Mutating a nanobody against a TfoX C-terminal domain-containing protein

The target is a TfoX C-terminal domain-containing protein from Alphaproteobacteria, possibly a single domain of it: MPSPVSTIRNLGPAMEAAFARVDINSAEELRDLGADAAYARLLENGQRPHFIGYYVIVMGLQGRPWNDCKGEEKKALRKRFDALKAAHMDVGLSELEKILDEIGVRR

The starting nanobody, numbered sequentially along the chain, is: EVQLQESGGGLVQAGGSLRLSCAASGSTISSKTLGWYRQAPGKQREVVAVINSDGNAGYVDSVKGRFTISRDNAKNTVYLQMNSLKPEDTAVYYCNVIRIRVPYLIEWGKGTLVTVSS

In silico complex, binder last:
Amino acid sequence: MPSPVSTIRNLGPAMEAAFARVDINSAEELRDLGADAAYARLLENGQRPHFIGYYVIVMGLQGRPWNDCKGEEKKALRKRFDALKAAHMDVGLSELEKILDEIGVRR
Amino acid sequence: EVQLQESGGGLVQAGGSLRLSCAASGSTISSKTLGWYRQAPGKQREVVAVINSDGNAGYVDSVKGRFTISRDNAKNTVYLQMNSLKPEDTAVYYCNVIRIRVPYLIEWGKGTLVTVSS
């Protein structure tokens, strides 16, 4: 049986619900994707970026408490987080949906 | 996992034409919805064109009548023919696979720069 996302350290029901909205429905699936690919999917689908929310996932996938994120590691994760925002936010989903409706894409 | 590589970008004068190509590898594109996005310096990425698996195509208003998206499933390739180019079309152009399940998953190519000079 697949394990719930909330079995991963640091991740609770709210994060599990967020991942469910983007079709990440198990801890196994989240581990296979990795933190950055999973967070990118959240951003591309309207998730408001939150730095602590990001590194909680990174640390949780490593089996570490979120408050271990300090110093140089935290600085490196900030850079990764900022890069994810720059690459994946604001993909214009409303205009995409308009075009998909016009060409008859079932969804 | 599909991998997307764009080509055909370059410098062109206003009124000119370019044809962008996007080669896909790692998965076939025949059943997939494909698209092109662009990102001008300092601006958000915007959708340009989308083509579904049946070949029906749609466009953002600013490029209708000038740009044509097409697909060649045998070559695993999607194209963007850009005619009557304007300086405001200057951008990095990305091809995409748009997975239509709830929610969307957009798989991005590496991008190709198009510069339109006046």
């Amino acid at each position: 049986m697949p394990s719930p996302v909330s079995t991963i350290r640091n991740l609770g029901p709210a994060m599990e619900a967020a991942f469910a909205r983007v079709d990440i429905n198990s801890a196994e699936e989240l581990r296979d994707l990795g933190a950055d690919a999973a967070y990118a999917r959240l951003l591309e689908n309207g998730q408001r970026p939150h730095f602590i929310g990001y590194y909680v996932i990174v640390m949780g996938l490593q089996g570490r408490p979120w408050n271990d994120c300090k110093g140089e590691e935290k600085k490196a994760l900030r850079k990764r987080f900022d890069a994810l925002k720059a690459a994946h936010m604001d993909v214009g989903l409303s205009e995409l949906e308009k075009i998909l409706d016009e060409i008859g894409v079932r969804r | 996992e599909v991998q997307l590589q764009e080509s055909g970008g370059g410098l062109v004068q206003a009124g000119g034409s370019l044809r962008l190509s996007c080669a896909a590898s790692g998965s076939t594109i025949s059943s997939k919805t494909l698209g092109w996005y662009r990102q001008a310096p300092g601006k958000q990425r915007e959708v340009v064109a989308v083509i579904n698996s049946d070949g029906n195509a749609g466009y953002v208003d600013s490029v209708k009548g000038r740009f044509t998206i097409s697909r060649d499933n045998a070559k695993n390739t999607v194209y963007l023919q850009m005619n009557s180019l304007k300086p405001e079309d200057t951008a990095v152009y990305y091809c995409n696979v748009i997975r239509i399940r709830v929610p969307y998953l957009i798989e991005w190519g590496k991008g190709t720069l198009v510069t339109v000079s006046s």

All structures and effects on binding described here come from computational prediction, not from experiment.

With p.Ile106Arg, the binder is predicted to bind worse than the starting design, which remains the current lead. Ile106, in the binder's CDR3 loop, rests against target Val91, whereas the arginine candidate cannot be placed reliably. A long, charged side chain probably makes a poor partner for this nonpolar residue.

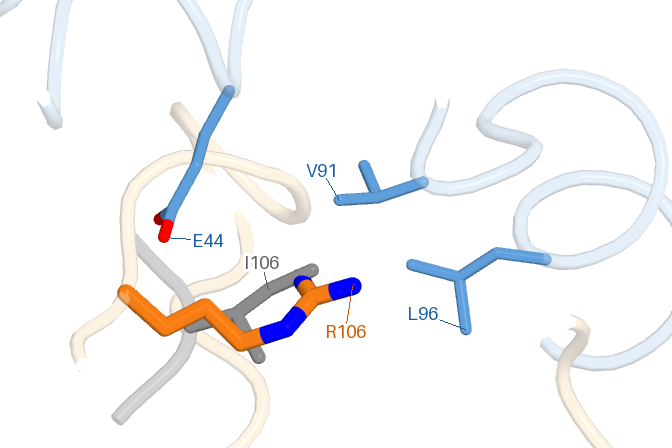
The p.Ile106Arg mutation, overlaid on the earlier pose near target Glu44, Val91 and Leu96, with the old side chain gray, the new one orange and target residues blue. Throughout, dashed lines are the polar contacts of just the one model drawn; some don't hold up in repeat predictions, and the text doesn't count them.

In the p.Tyr59Leu candidate, predicted recognition of the target is poorer. Tyr59, in CDR2, only grazes target Ile99, yet its replacement leaves the binding orientation uncertain. So slight a contact does not explain the loss.

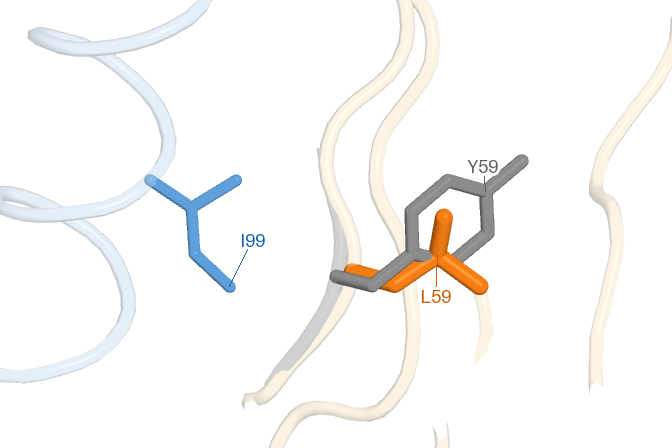
The p.Tyr59Leu mutation, overlaid on the earlier pose beside target Ile99.

For p.Leu105Ile, the predicted verdict is a greatly improved binder, and it becomes the current lead. Both side chains at this CDR3 position lie against target Arg41. The gains appear in the binder's framework, where Gln39 now hydrogen-bonds to the backbone of target Ala86 and Trp108 meets target His88. Isoleucine branches closer to the backbone than leucine, which may settle the loop and seat the whole nanobody better.

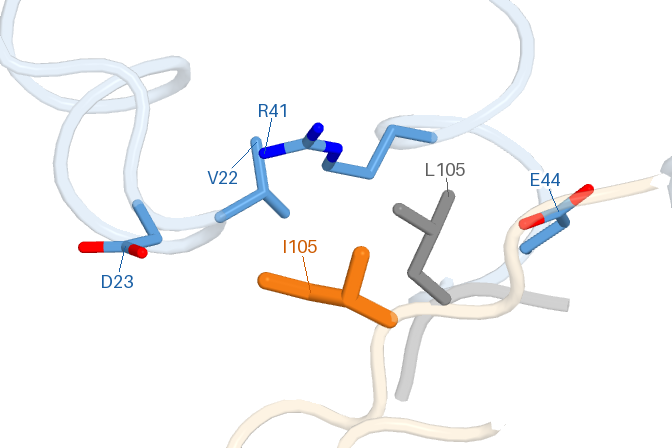
The p.Leu105Ile mutation with target Val22, Asp23, Arg41 and Glu44.

Consider p.Val50Ser/p.Tyr104Asp/p.Ile105Ala. It is predicted to hurt binding severely, and no dependable complex emerges. In the current lead, Val50 of CDR2 covers target Ile99 and Ile103, and binder Ile105 meets target Arg41. Tyr104 of CDR3 lies against target Leu93, Glu97 and Arg107, hydrogen-bonding to the latter two and, through its backbone, to target Asn45. Every mutation removes nonpolar surface, and the aspartate may also repel Glu97, but their effects cannot be separated.

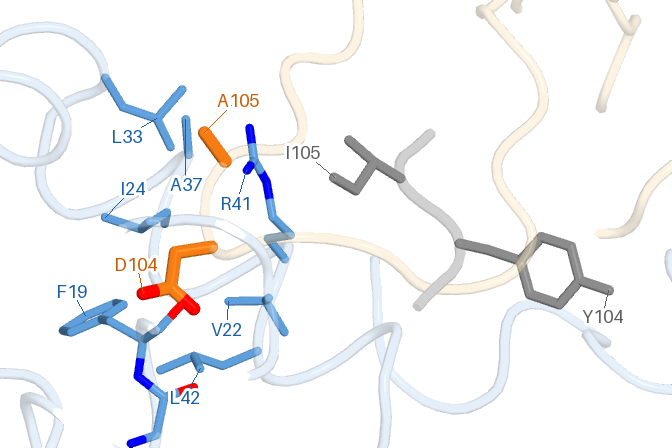
The p.Tyr104Asp and p.Ile105Ala mutations, overlaid on the earlier pose, with target residues including Phe19, Val22 and Arg41.

As for p.Tyr59His/p.Pro103Gln/p.Ile106Glu, the binder ends up with much weaker predicted binding and no well-defined placement. In the current lead, Pro103 of CDR3 touches target Arg21 and Val22, while binder Ile106 now only skims target Glu44, Val91 and Leu93. A glutamate near Glu44 could be repelled, although either accompanying mutation may matter as much.

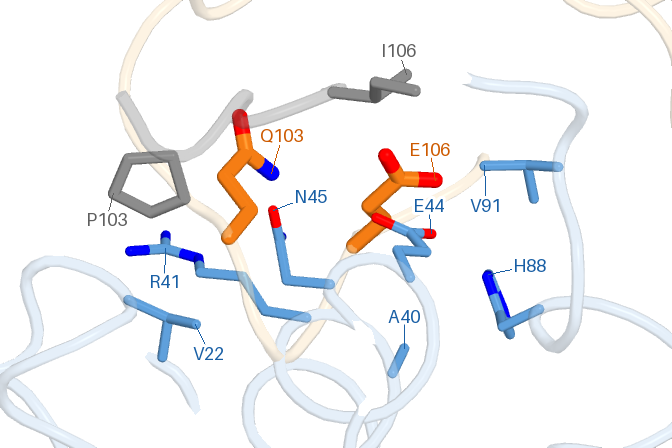
The p.Pro103Gln and p.Ile106Glu mutations, overlaid on the earlier pose near target Val22, Arg41, Glu44 and Val91.

In the p.Val102Tyr candidate, computed recognition is far poorer, and the model finds no convincing arrangement. Val102 of CDR3 has no persistent contact with the target, so lost contacts cannot account for this. The large ring may be hard to accommodate in the loop as it stands.

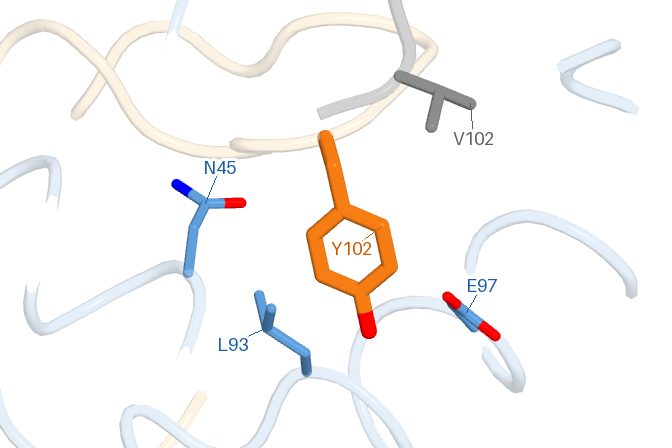
The p.Val102Tyr mutation, overlaid on the earlier pose near target Asn45, Leu93 and Glu97.

The predicted verdict on p.Ile105Phe is a badly impaired binder. Isoleucine fits against target Arg41, but the phenylalanine candidate has no trustworthy position on the target. Since leucine is also inferior here, shape seems to count for more than hydrophobicity alone.

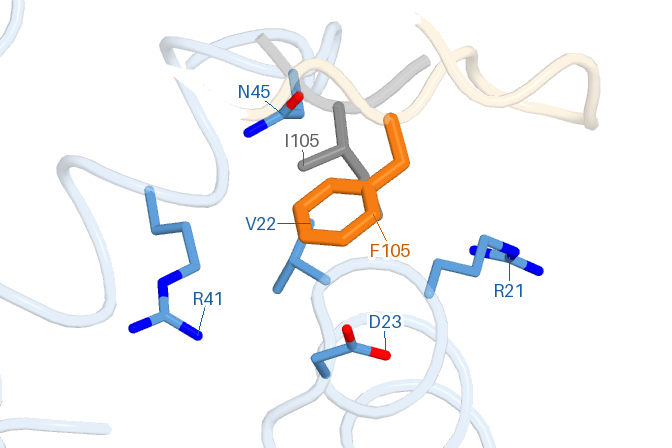
The p.Ile105Phe mutation with target Arg21, Val22, Asp23, Arg41 and Asn45.

Take p.Tyr104Arg. It is expected to weaken binding greatly, leaving the complex unresolved. Arginine could in principle pair with target Glu97, but it gives up the ring that rests on target Leu93 and brings positive charge toward target Arg107.

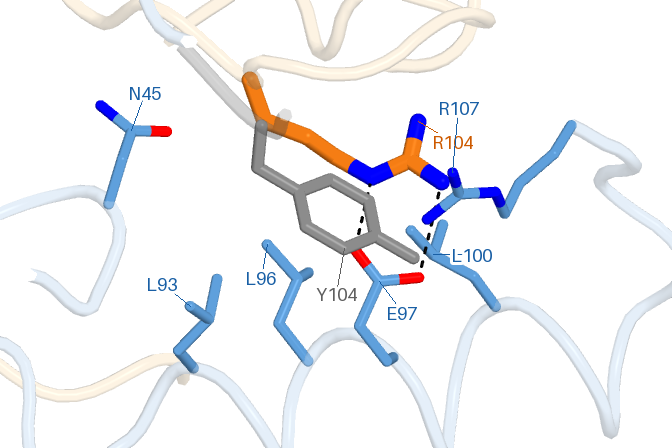
The p.Tyr104Arg mutation with target Leu93, Glu97, Leu100 and Arg107.

With p.Thr33Arg/p.Ile105Leu/p.Ile106Asn, the binder is predicted to bind far worse and cannot be positioned with confidence. Thr33, in CDR1, lightly brushes target Leu100 and Val105, an unpromising setting for a bulky charge. The candidate also undoes the beneficial isoleucine beside target Arg41 and makes binder position 106 polar. The reversion probably contributes, though its share is unknown.

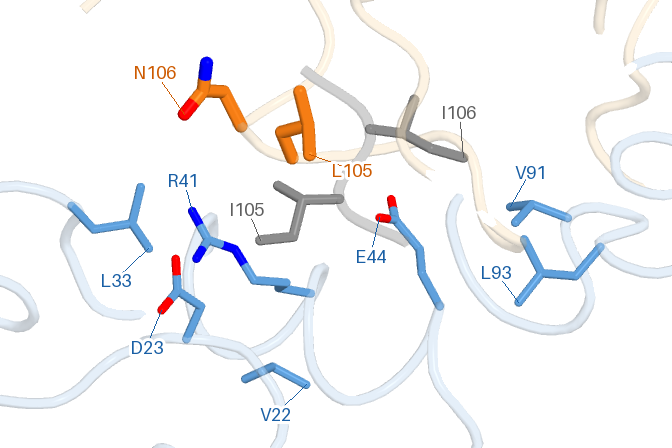
The p.Ile105Leu and p.Ile106Asn mutations, overlaid on the earlier pose near target Arg41, Glu44, Val91 and Leu93.

In the p.Tyr104Asn candidate, modelled recognition is much poorer, with no reliable binding geometry. Asparagine can form hydrogen bonds, but is probably too short to span target Leu93, Glu97 and Arg107 as tyrosine does. Together with the arginine result, this suggests that polarity cannot substitute for the ring.

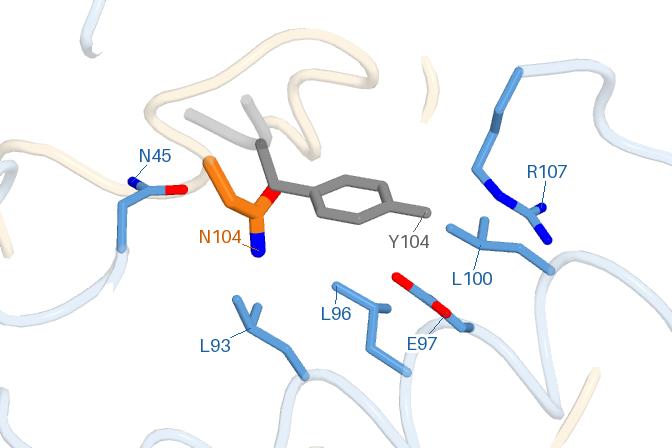
The p.Tyr104Asn mutation, overlaid on the earlier pose near target Leu93, Glu97 and Arg107.

For p.Ile105Tyr, the predicted verdict is an impaired binder. Tyrosine keeps the contact with target Arg41 and costs less than phenylalanine, a difference the contacts leave unexplained. Simply reaching Arg41 appears insufficient, and the current lead keeps isoleucine.

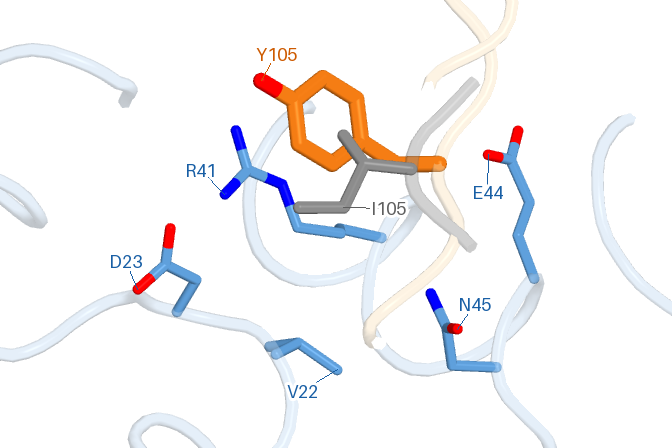
The p.Ile105Tyr mutation with target Val22, Asp23, Arg41 and Glu44.

Consider p.Tyr59Phe/p.Pro103Leu/p.Ile106His. It is predicted to hurt binding greatly. The nanobody shifts, so that its Leu103 occupies the patch of target Leu93, Leu96, Glu97, Leu100 and Arg107, roughly where its Tyr104 sat. Tyr104 moves to target Val22 and Arg41, His106 also meets Arg41, and Phe59 still grazes target Ile99. In the framework, Tyr37 loses its packing and backbone hydrogen bond with target Val91, and Gln39 loses its bond to target Ala86. The new CDR3 contacts apparently fail to compensate, although no single mutation can be blamed.

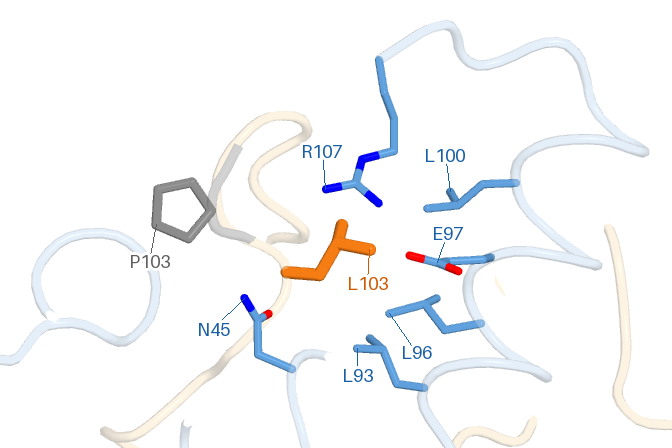
The p.Pro103Leu mutation, with the old binder overlaid on the new pose, near target Leu93, Leu96, Glu97, Leu100 and Arg107.

As for p.Tyr59Gln, the binder ends up with weaker predicted binding. Glutamine skims target Ile99 much as tyrosine does, and binder Lys64 gains a salt bridge to target Glu102. However, binder Arg99 loses its salt bridge to target Asp23, and binder Trp108 leaves target His88 and Val91. Position 59 may therefore act indirectly, by influencing how the nanobody sits.

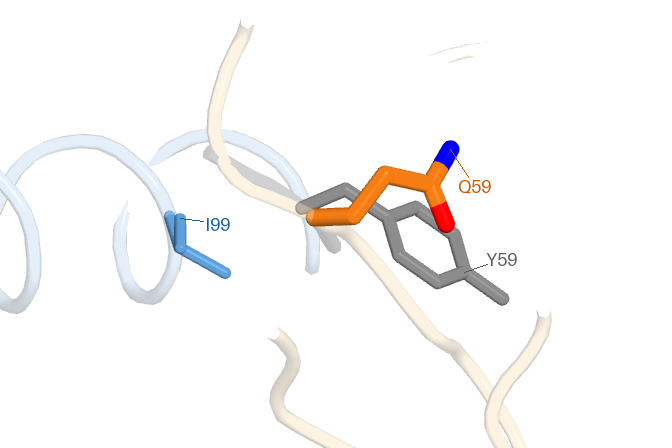
The p.Tyr59Gln mutation beside target Ile99, with the old binder overlaid on the new pose.

In the p.Pro103Ile candidate, predicted recognition is better, making it the current lead. Proline touches target Arg21 and Val22, whereas isoleucine touches Val22 and Asn45. The backbone of binder Val102 gains a hydrogen bond to target Arg107, and binder Tyr104 reaches target Leu96. In exchange, the binder loses the Arg99 salt bridge to target Asp23, the Ile100 contact with target Leu100 and the Tyr104 backbone bond to target Asn45. Removing proline's constraint may let CDR3 find a better overall fit.

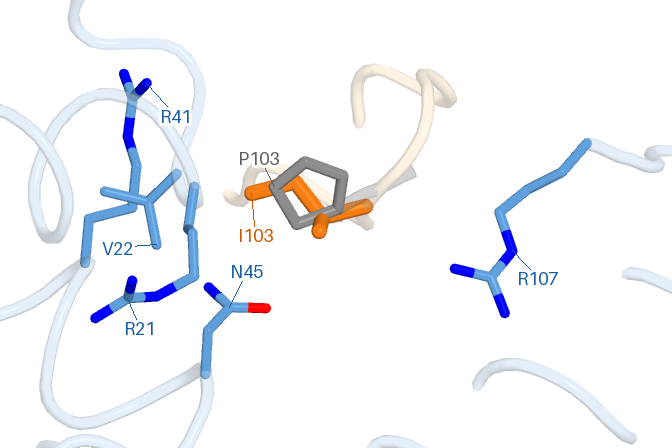
The p.Pro103Ile mutation with target Arg21, Val22, Asn45 and Arg107.

The predicted verdict on p.Asn56Arg/p.Ile100Val/p.Val102Tyr is an improved binder, and all these mutations pass into the current lead. In CDR2, Asn56 hardly reaches target Ile103, but the longer arginine lies against it and hydrogen-bonds to the backbone of target Glu102. In CDR3, Val100 preserves the contacts with target Val105 and Arg107. Tyr102 keeps the backbone bond to target Arg107 and adds hydrogen bonds to the backbone of target Ala20 and Asp23. The same tyrosine was harmful alone in an earlier lead, so its effect appears to depend on context, perhaps the replacement of binder Pro103. No individual mutation can take the credit.

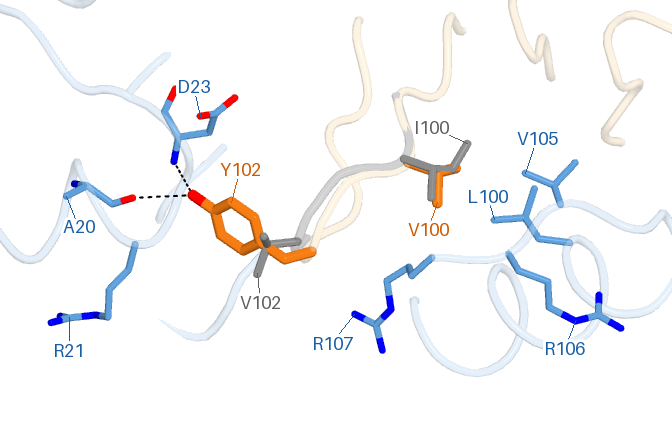
The p.Ile100Val and p.Val102Tyr mutations with target Ala20, Asp23, Val105 and Arg107.

Take p.Ile51Thr/p.Gly58Leu/p.Tyr59Asp. It is expected to damage binding severely, and no credible complex results. The original CDR2 residues all lie at the fringe of the target helix bearing Ile99 and Ile103. Their slight contacts explain little, although replacing glycine with leucine could crowd this helix or strain the binder's backbone.

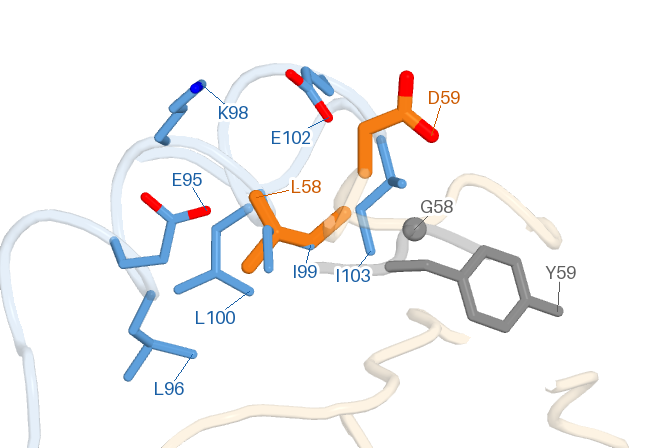
The p.Gly58Leu and p.Tyr59Asp mutations, overlaid on the earlier pose near target Glu95, Ile99, Glu102 and Ile103.

With p.Thr33Ser/p.Ala57Tyr/p.Arg99Lys, predicted binding is far worse and the orientation is uncertain. In the current lead, Arg99 of CDR3 again forms a salt bridge with target Asp23, despite the like charge of target Arg41 nearby. Lysine keeps the charge but has different reach and hydrogen-bond geometry. Binder Thr33 only brushes target Leu100 and Val105, and binder Ala57 only brushes target Ile103, where a ring might not fit. Any of these mutations could be responsible.

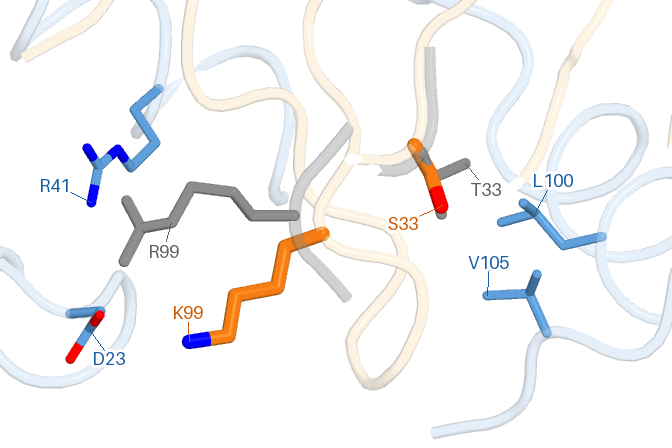
The p.Arg99Lys and p.Thr33Ser mutations, overlaid on the earlier pose near target Asp23, Arg41, Leu100 and Val105.

In the p.Arg56Trp/p.Tyr59Ile/p.Tyr102His candidate, modelled recognition is far poorer, without a dependable placement. Tryptophan and histidine may be unable to reproduce the bonds from binder Arg56 to target Glu102 and from binder Tyr102 to target Ala20 and Asp23. Binder Tyr59 is replaced too, so the cause remains open.

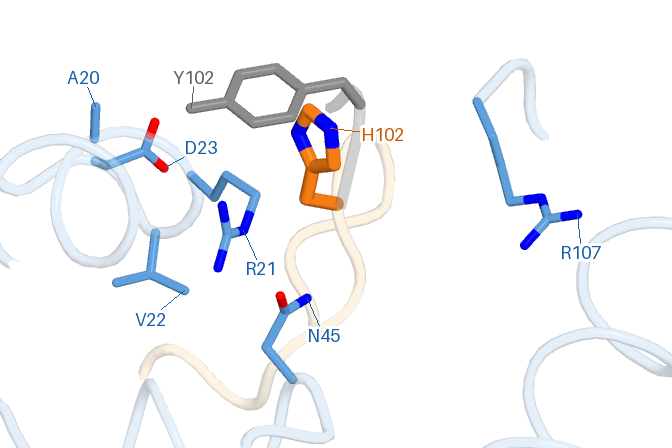
The p.Tyr102His mutation with target Ala20, Arg21, Val22, Asp23 and Arg107.

The best design overall carries p.Asn56Arg/p.Ile100Val/p.Val102Tyr/p.Pro103Ile/p.Leu105Ile. It has a confidently modelled interface and is predicted to bind far better than the starting nanobody.

Its sequence is: EVQLQESGGGLVQAGGSLRLSCAASGSTISSKTLGWYRQAPGKQREVVAVINSDGRAGYVDSVKGRFTISRDNAKNTVYLQMNSLKPEDTAVYYCNVIRVRYIYIIEWGKGTLVTVSS

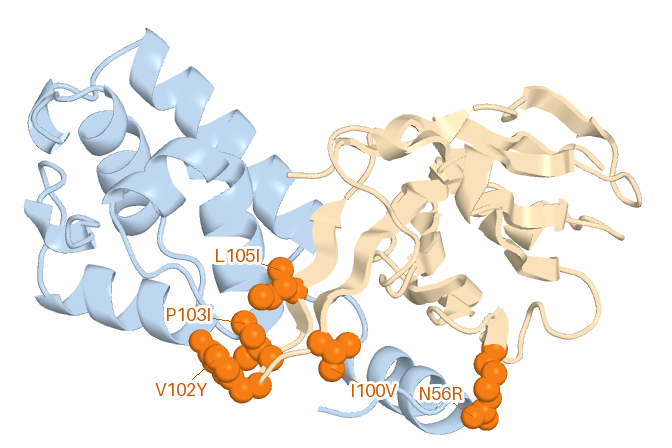
The whole final complex, with the target pale blue, the binder pale orange and the side chains that differ from the start as orange spheres.

Against this target, the predictions favor nonpolar cover for the helix bearing Leu96, Ile99 and Ile103, supplied by binder Val47, Val50 and Ile98. Beside it, the framework holds the target's stretch from Ala86 to Val91 through backbone hydrogen bonds from Tyr37, Gln39 and Arg45, with packing from Trp108. In CDR3, they favor tyrosine at 104 to span target Leu93, Glu97 and Arg107, and branched isoleucines at 103 and 105 for the surface around target Val22, Arg41 and Asn45. Binder Arg99 and Arg101 complement target Asp23. Arg56 and Tyr102, which reach target backbone atoms, are supported only in combination with Val100 and in the Ile103 background.

The predictions disfavor arginine or asparagine at binder position 104, leucine or an aromatic ring at 105, and arginine at 106. They also favor keeping Tyr59 despite its slight contact, and avoiding mutations that gain loop contacts at the expense of the framework's hold on the target.